# Reading an antibody interface on a halobacterial output domain

The target is the halobacterial output domain-containing protein from Halobacteria; the sequence below may be one domain of it.

Target sequence: MTLHTTHRSSPVVPRIIELIAEADGVDPTSMTPPLADVVDPDALNELIEHGTDDADRTFEVRFSYRGYEVVVTDDGDVSLE

The binder is an antibody variable fragment, a heavy chain (VH) paired with a light chain (VL). Residues are numbered sequentially along each chain.

Starting design: VH: EVQLQESGPGLVKPSQSLSLTCTVTGYSITRRSDWNWLRQLPGNKLEWMGYIDYDGDTSYNPSLKRRISITRDTSKNQFFLQLNSVTTEDTATYYCARDTNLVLPGMDYWGQGTSVTVSS VL: DIQMTQTTSSLSASLGDRVTISCRASQDIKYWVNWYQQKPDGTVKLLIYYTAQLHSGVPSRFSGSGSGTDYSLTISNLDQDDIATYFCQQSYDDPLTFGGGTKLEIK

The two are predicted to dock like this:
Amino acid sequence: MTLHTTHRSSPVVPRIIELIAEADGVDPTSMTPPLADVVDPDALNELIEHGTDDADRTFEVRFSYRGYEVVVTDDGDVSLE
Amino acid sequence: EVQLQESGPGLVKPSQSLSLTCTVTGYSITRRSDWNWLRQLPGNKLEWMGYIDYDGDTSYNPSLKRRISITRDTSKNQFFLQLNSVTTEDTATYYCARDTNLVLPGMDYWGQGTSVTVSS
Amino acid sequence: DIQMTQTTSSLSASLGDRVTISCRASQDIKYWVNWYQQKPDGTVKLLIYYTAQLHSGVPSRFSGSGSGTDYSLTISNLDQDDIATYFCQQSYDDPLTFGGGTKLEIK
Repeated sequence: MTLHTTHRSSPVVPRIIELIAEADGVDPTSMTPPLADVVDPDALNELIEHGTDDADRTFEVRFSYRGYEVVVTDDGDVSLE
Repeated sequence: EVQLQESGPGLVKPSQSLSLTCTVTGYSITRRSDWNWLRQLPGNKLEWMGYIDYDGDTSYNPSLKRRISITRDTSKNQFFLQLNSVTTEDTATYYCARDTNLVLPGMDYWGQGTSVTVSS
Repeated sequence: DIQMTQTTSSLSASLGDRVTISCRASQDIKYWVNWYQQKPDGTVKLLIYYTAQLHSGVPSRFSGSGSGTDYSLTISNLDQDDIATYFCQQSYDDPLTFGGGTKLEIK
């Protein structure tokens, strides 16, 4: 099921929230702690966007949130481990 | 800090083309973001007009059909709106805005807005 | 096109009050709602994205809620700086569309 517009990338923050809310069976609008308490969205944007500008580099951002290891790749993909 | 500023003529005659420039400072328009044009028509009616993305690809509101063109000049860090065959119904305040669309949805930085009147 | 409806076009409240601004979508938009503040000088700020996520630098007295077709913005402890027009916007499907705005005045 597509949770985003048909012509745009799926933004990372909603995707993280969607995946974890589904995994935990909870309301995505009231998840605690707020994701912003764990990872700064502006800092995340700067890290990922810098990676997409440099064809010679690949990297991941990893952090723990609600008991999951969240992995964001430099192309904006999100997964839980 | 990312800043956007609209510029262009404030008065355009019917049947002519409306041309506006958005100048971006503090962020390269070739970095991953969508660069949007919007307008606010009388009665607080905000309308998304379209964008040009960091790769130069465009997407437009179907309501504006073949009248709209959005382009850019990466060397000047600017992007442009052209709206053809204008009528008085195109009188509005025009905004440019950034949407990262990689990390969060929504337009996080807007220009100040520029008023355009279409009149004989 | 997804129609976004804000049935209250203006409202007046006192300093320190709590107000709720409603927004209804013509179809289920699955939390893809953003809220913007437009000051009288025309300046626009993003307040809330994805229904309930507070944008950086926005005071916590702003909050968002909703699901399906019904969404709302709540402003607690109203301040003079909150005099503005508030717009909801859906980003579920193109074209992006906005509500008609709710003008907030402090009496």

Everything said here about structure or binding is computed; none of it has been measured.

In the starting model, the antibody sits over two helical stretches of the target and the loops beside them. VH R31 forms salt bridges with target E46, E49 and D53, and VH Y27 hydrogen-bonds to E49. In CDR-H3, the backbones of VH L102 and V103 pair with the target backbone at V12 and V13, while their side chains meet I48, P41, L44 and N45. VH P105 rests against P11 and P14.

The light chain covers the other side. VL W32 lies on H4, P11 and P14, VL Y50 on P14 and I17, and VL Y31 on P28 and T29. VL S56 hydrogen-bonds to D42. This design is the first reference. Each trial changes the current reference, and its changes are kept only if the prediction improves.

## CDR-H1, CDR-H2 and the facing light-chain loops

Trial 1 combines VH R31L + VL S91R + VL D94Y. The design is predicted to bind far more weakly, so the reference stands. Before the change, VH R31 pairs with the acids E46, E49 and D53; L31 still rests on E49 but carries no charge to pair with them. In CDR-L3, R91 makes only slight contact with L3, while Y94 settles against it. The lost charge pairing is a likely contributor, though three changes share the result.

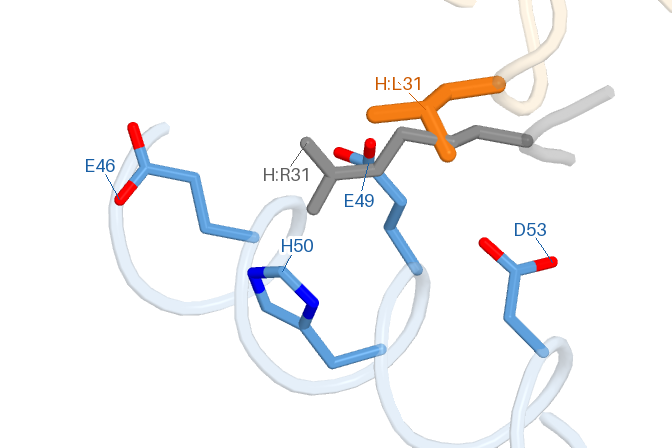
VH R31L beside target residues E46, E49, H50 and D53, with the old side chain in gray, the new one in orange and the target in blue. Throughout, dashed lines are the polar contacts of just the one model drawn; some don't hold up in repeat predictions, and the text doesn't count them.

Trial 2 pairs VH R32N + VL Y31N. By the model, this version is much less likely to bind, and neither change is kept. In the reference, VH R32 lies at the fringe of E49, T52 and D75, and VL Y31 covers P28 and T29. With both asparagines in place, the model finds no placement it can trust, so the new contacts cannot be read. Asparagine is smaller than either original and has neither arginine's charge nor tyrosine's ring, which may be part of the reason.

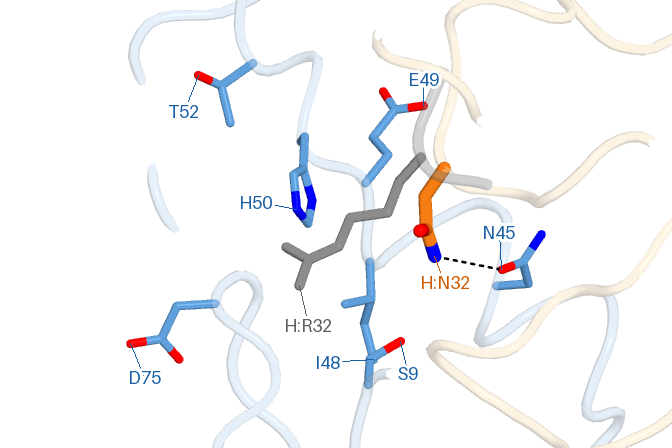
VH R32N near target residues E49, T52 and D75, with S9, N45, I48 and H50 around them.

Trial 3 tests VH R31F + VL Y49F. The modelled interface deteriorates, and the reference is unchanged. F31 spreads over E49, H50 and D53, but the salt bridges of R31 are gone. VL F49 keeps the contact with V13 that Y49 had. The whole pose also shifts, and VH Y51 comes away from H7. An uncharged ring probably cannot replace a positive charge among these acids, although the shift blurs the comparison.

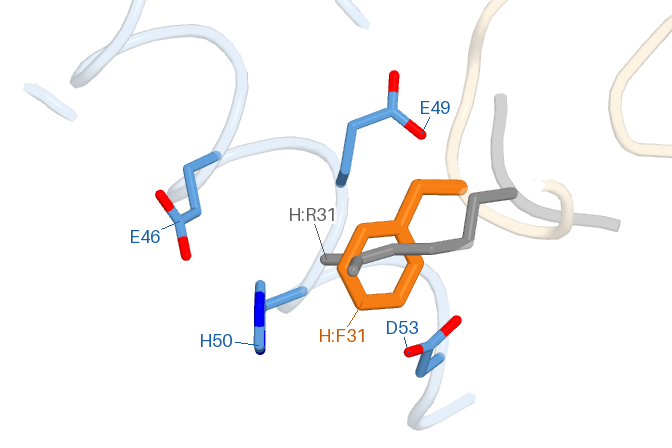
VH R31F beside target residues E46, E49, H50 and D53.

Trial 4 brings together VH Y51S + VL Y50P. This is expected to be a far weaker binder, and both changes are dropped. Beforehand, VH Y51 leans on H7 and VL Y50 covers P14 and I17. Afterwards no reliable placement emerges for either new residue. Both changes remove a large aromatic side chain, so lost surface coverage is a reasonable suspicion, but the trial cannot say which loss matters more.

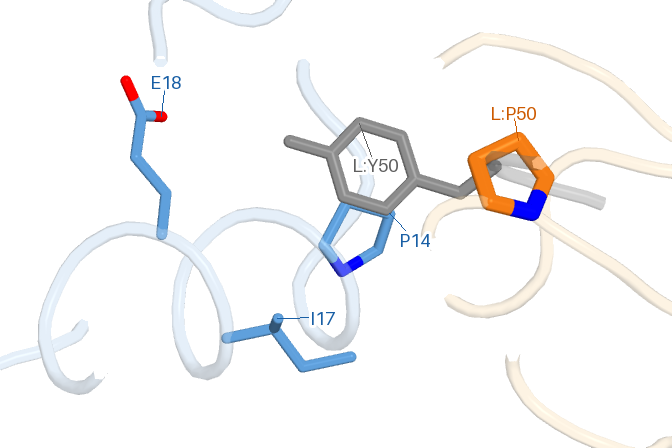
VL Y50P near target residues P14, I17 and E18.

## CDR-H3 and the residues around it

Trial 5 makes three changes in VH: S59Y + L102I + P105D. The result is predicted to bind more tightly, and all three are carried forward in the new reference. The contacts do not explain why. Y59 finds no lasting partner, just as S59 had none. I102 keeps the backbone hydrogen bond to V12 but gives up L102's packing on I48, and D105 only grazes P11 where P105 had rested on P11 and P14. The one gain is that VH V103 now also packs on V12.

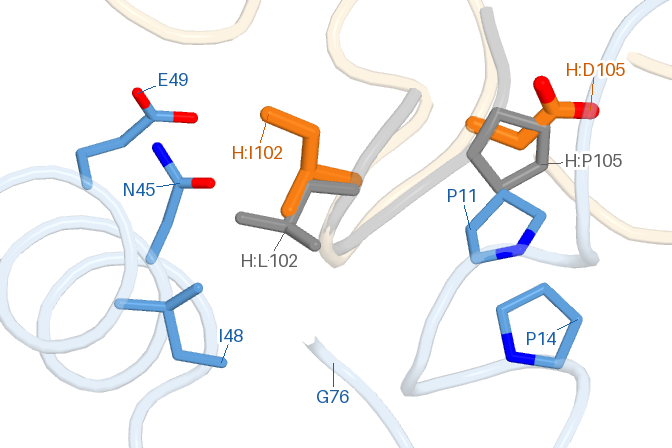
VH L102I and P105D near target residues P11, P14, N45, I48, E49 and G76.

Trial 6 joins VH I102T + VL W32K. It is expected to hurt binding badly, and the reference stays. T102 preserves the backbone hydrogen bond to V12, which does not depend on the side chain. VL W32 had covered H4, P11 and P14, whereas K32 holds no steady contact. VL Y92 also loses its backbone pairing with T5, while VH V103 gains I48 and VL D94 gains a salt bridge with R8. Those gains evidently do not compensate. Replacing a broad aromatic surface with a charged, flexible chain is a plausible cause, though I102T may share the blame.

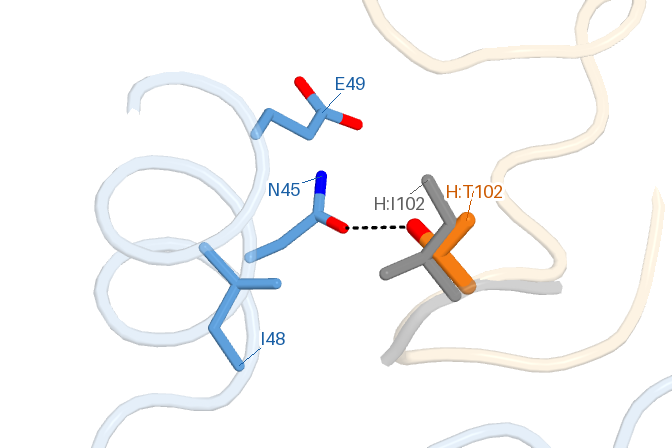
VH I102T beside target residues N45, I48 and E49.

Trial 7 sets VH R32L beside VL Y92N. By the model, the antibody is much less likely to bind, and neither change survives. R32 packs on T52 in the reference; L32 instead packs on I48 and E49, and its backbone hydrogen-bonds to E49. VL N92 keeps the backbone links to T5 but loses Y92's packing on H4. New contacts appear at VH Y27, VH Y59 and VL K30, while VH V103 leaves V12 and VL S56 loses D42. Losing a positive charge close to E49 may matter more than the contacts gained.

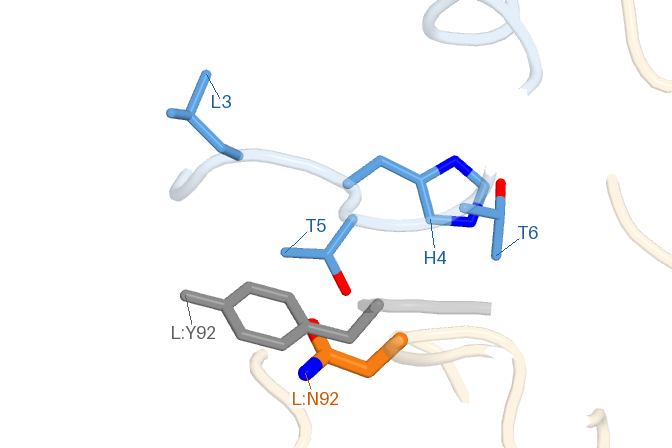
VL Y92N near target residues L3, H4, T5 and T6.

Trial 8 examines VH D53Y + VH V103I. The modelled interface deteriorates, so the reference remains. VH D53 brushes R8, and Y53 finds nothing steady. I103 keeps both backbone hydrogen bonds and its packing on V12, L44 and N45, but exchanges P41 for I48. These are small differences, and they do not clearly account for the decline. One possibility is the loss of a negative charge near the positive R8.

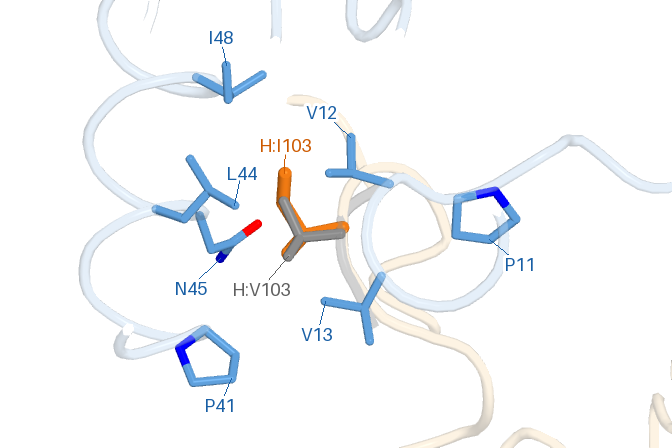
VH V103I among target residues P11, V12, V13, P41, L44, N45 and I48.

## The light-chain loops and the CDR-H3 core

Trial 9 combines VL Y31L + VL S91G. It is predicted to bind more weakly, and the reference does not move. The direct contacts hardly change: L31 still packs on P28 and T29, and the backbone of G91 still hydrogen-bonds to H4. Elsewhere, VH D105 gains packing on P11 and VH V103 loses it on V12. Leucine lacks tyrosine's aromatic ring and hydroxyl, which may count here even though the same neighbours are touched.

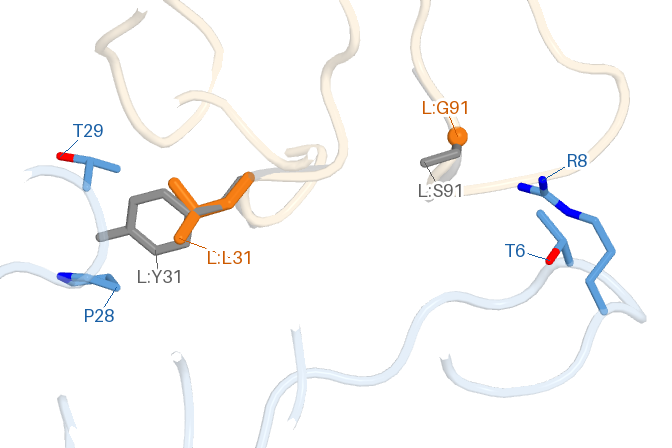
VL Y31L and S91G near target residues T6, R8, P28 and T29.

Trial 10 introduces VH V103F + VL Y50N + VL D94H. This is expected to be a far weaker binder, and nothing is carried forward. F103 retains the backbone hydrogen bonds and most of V103's packing, with I48 replacing P41. N50 still reaches P14 but no longer I17, and H94 touches T5 and T6 only lightly where D94 packed on T6. VL Y92 also loses its backbone link to T5, though VH Y59 gains H7. A likely weakness is the small polar asparagine, a poor cover for oily I17, but the three changes cannot be separated.

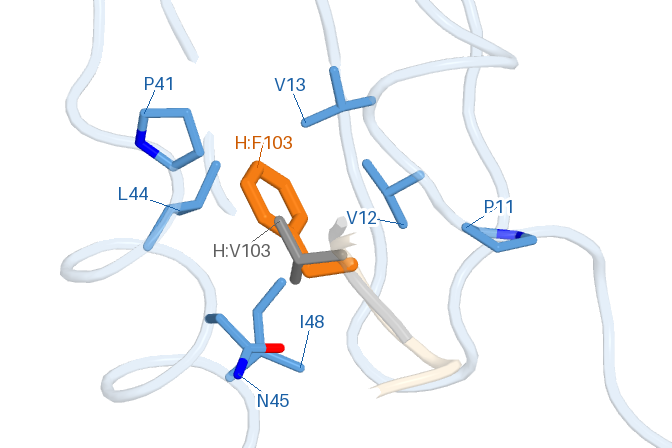
VH V103F among target residues P11, V12, V13, P41, L44, N45 and I48.

Trial 11 tries VH I102L + VL K30S + VL T51A. The predicted binding is essentially unchanged, so the reference is retained. L102 keeps the backbone bond to V12 and regains packing on I48, where VH V103 now packs too. VL position 30 has no steady partner with either residue. A51 makes less of T29 than T51 did, as expected from a smaller side chain. The gain at I48 and the loss at T29 may roughly cancel.

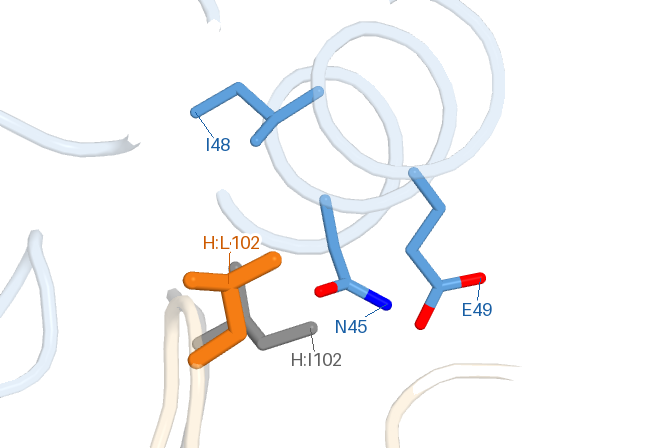
VH I102L beside target residues N45, I48 and E49.

Trial 12 gathers VH D34E + VL Y50G + VL S56D. By the model, this design is far less likely to bind, and the reference stays in place. It had a salt bridge from VH D34 to R8, packing of VL Y50 on P14 and I17, and a hydrogen bond from VL S56 to D42. None of the three replacements settles into a placement the model can vouch for. Putting an acid beside the acidic D42 is one probable source of repulsion; glycine also leaves Y50's place empty.

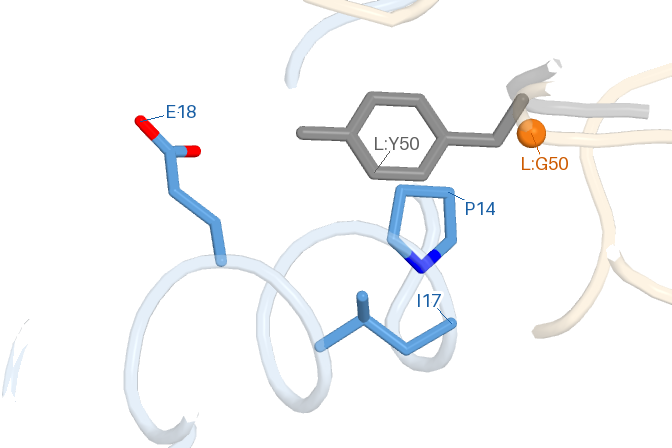
VL Y50G near target residues P14, I17 and E18.

Trial 13 pairs VL Y31M + VL D93L. The prediction is for weaker binding, and both changes are set aside. M31 stays on P28 but leaves T29, and L93 lightly touches T5, to which D93 had hydrogen-bonded. New contacts form in VH: Y59 with H7, D99 with R8 through a salt bridge, and N101 with R8. They do not rescue the design. Again the aromatic ring at VL 31 is missing, a possible cause that the companion change leaves unproven.

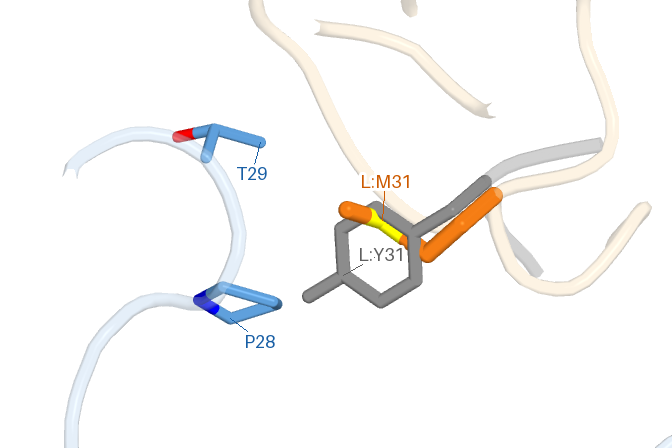
VL Y31M beside target residues P28 and T29.

Trial 14 applies VL Y31A + VL S56A. These changes are expected to hurt severely, and the reference is kept. A31 has no lasting contact where Y31 covered P28 and T29, and A56 cannot make the side-chain hydrogen bond that S56 made to D42. VH V103 also loses V12. VH Y59, VH D99 and VL K30 gain contacts with H7, R8 and T2, respectively, without making up the difference. Alanine is simply too small to fill tyrosine's place, a likely part of the loss.

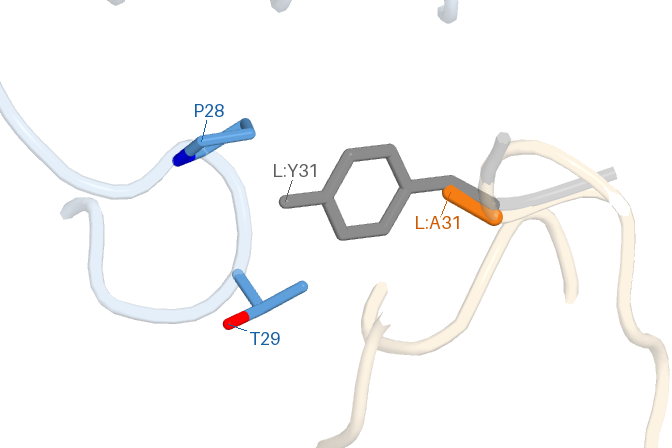
VL Y31A beside target residues P28 and T29.

## The CDR-H3 tip and the light-chain edge

Trial 15 alters VH at two positions, N101T + L104I. The modelled interface improves, and both changes enter the new reference. On contacts alone this is surprising. N101 had hydrogen-bonded to and packed on H7, while T101 only skims S9. L104 had packed on P41, and I104 touches P11 and P41 faintly. VH V103 loses V12 as well. VH Y59 does now pack on H7, but that single gain is not a full explanation.

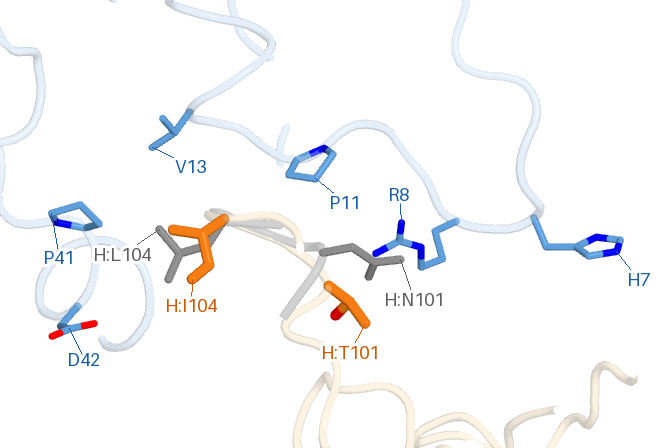
VH N101T and L104I near target residues H7, R8, P11, V13, P41 and D42.

Trial 16 substitutes VL A52S + VL P95V. No real difference in binding is predicted, and the reference holds. S52 keeps A52's packing on T29 and adds a side-chain hydrogen bond to the T29 backbone. Position 95 has no steady target contact before or after. Meanwhile VH R31 loses its salt bridge with E46, which may offset the new hydrogen bond.

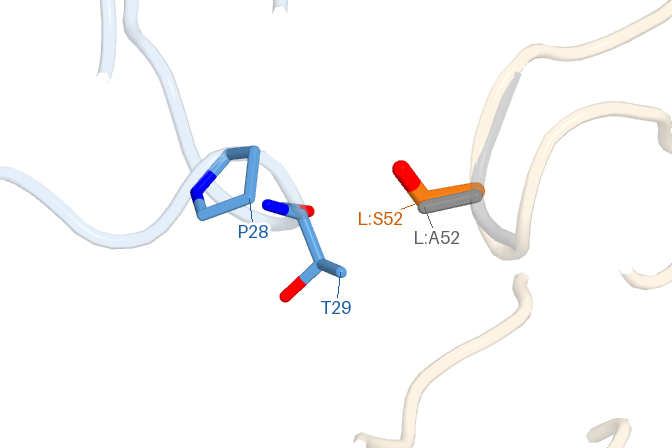
VL A52S beside target residues P28 and T29.

Trial 17 couples VH T100G + VL D93N. It is predicted to bind more tightly, and both changes are adopted. G100 lightly touches M1, where T100 had no steady contact. N93 gives up D93's hydrogen bond to T5 and sits at the edge of L3. The larger rearrangement is in CDR-H1: VH R32 gains a salt bridge with E49 and a hydrogen bond to T52, VH R31 loses its salt bridge with E49, and VH Y27 switches its hydrogen bond from E49 to N45. The better engagement of R32 is a plausible reason, but how either change leads to it is unclear.

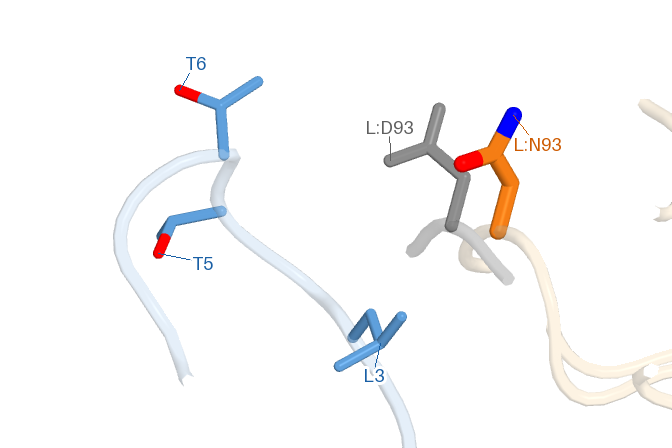
VL D93N near target residues L3, T5 and T6.

The design from trial 17 is the overall best, and it is predicted to bind far more tightly than the starting design. It carries VH S59Y + T100G + N101T + L102I + L104I + P105D and VL D93N.

Final design: VH: EVQLQESGPGLVKPSQSLSLTCTVTGYSITRRSDWNWLRQLPGNKLEWMGYIDYDGDTYYNPSLKRRISITRDTSKNQFFLQLNSVTTEDTATYYCARDGTIVIDGMDYWGQGTSVTVSS VL: DIQMTQTTSSLSASLGDRVTISCRASQDIKYWVNWYQQKPDGTVKLLIYYTAQLHSGVPSRFSGSGSGTDYSLTISNLDQDDIATYFCQQSYNDPLTFGGGTKLEIK

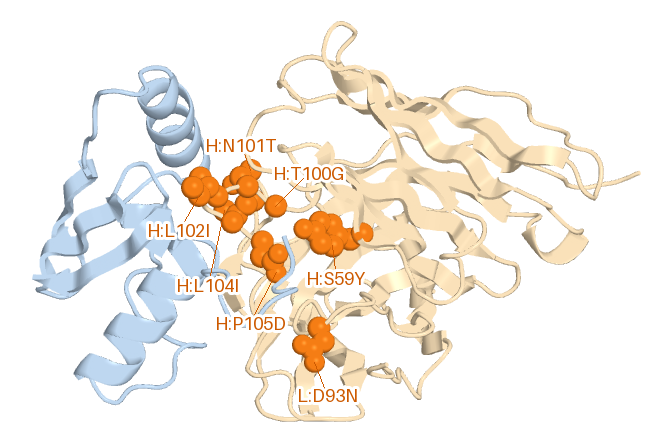
The whole final complex, with the target in pale blue, the binder in pale orange and the side chains that differ from the start as orange spheres.

## What this target wants from a binder

The predictions favor positive charge from CDR-H1 against the target's acidic helix. In the final model, VH R31 pairs with E46 and VH R32 with E49. Leucine or phenylalanine at 31, and asparagine or leucine at 32, all appear in weaker designs, always with companion changes.

They favor a compact, oily CDR-H3 centre. VH V103 packs among V12, P41, L44 and N45, and both larger replacements, isoleucine and phenylalanine, come with losses. At VH 102, isoleucine and leucine look interchangeable in the one near-direct comparison, while threonine appears only in a much weaker design. Backbone pairing with V12 persists through all of these, so it is not enough by itself.

On the light chain, they favor aromatic side chains: Y31 over P28 and T29, W32 over P11 and P14, and Y50 over P14 and I17. Every replacement tried at these positions accompanies a decline, even leucine at 31, which keeps the contacts. VL S56, hydrogen-bonded to D42, is also best left alone on present evidence, since both aspartate and alanine there fall in much weaker designs.

Other positions look more tolerant. VL T51A and A52S sit in designs predicted to be about level with their references. At VL 93, asparagine is part of an improvement and leucine part of a decline, so the hydrogen bond to T5 seems dispensable, while an oily side chain there remains doubtful.

What to avoid, then, is stripping charge from CDR-H1, shrinking the light-chain aromatics, or enlarging V103. The CDR-H3 changes that were kept carry a caution too: they arrived in groups and often gave up visible contacts, so their individual worth remains unknown.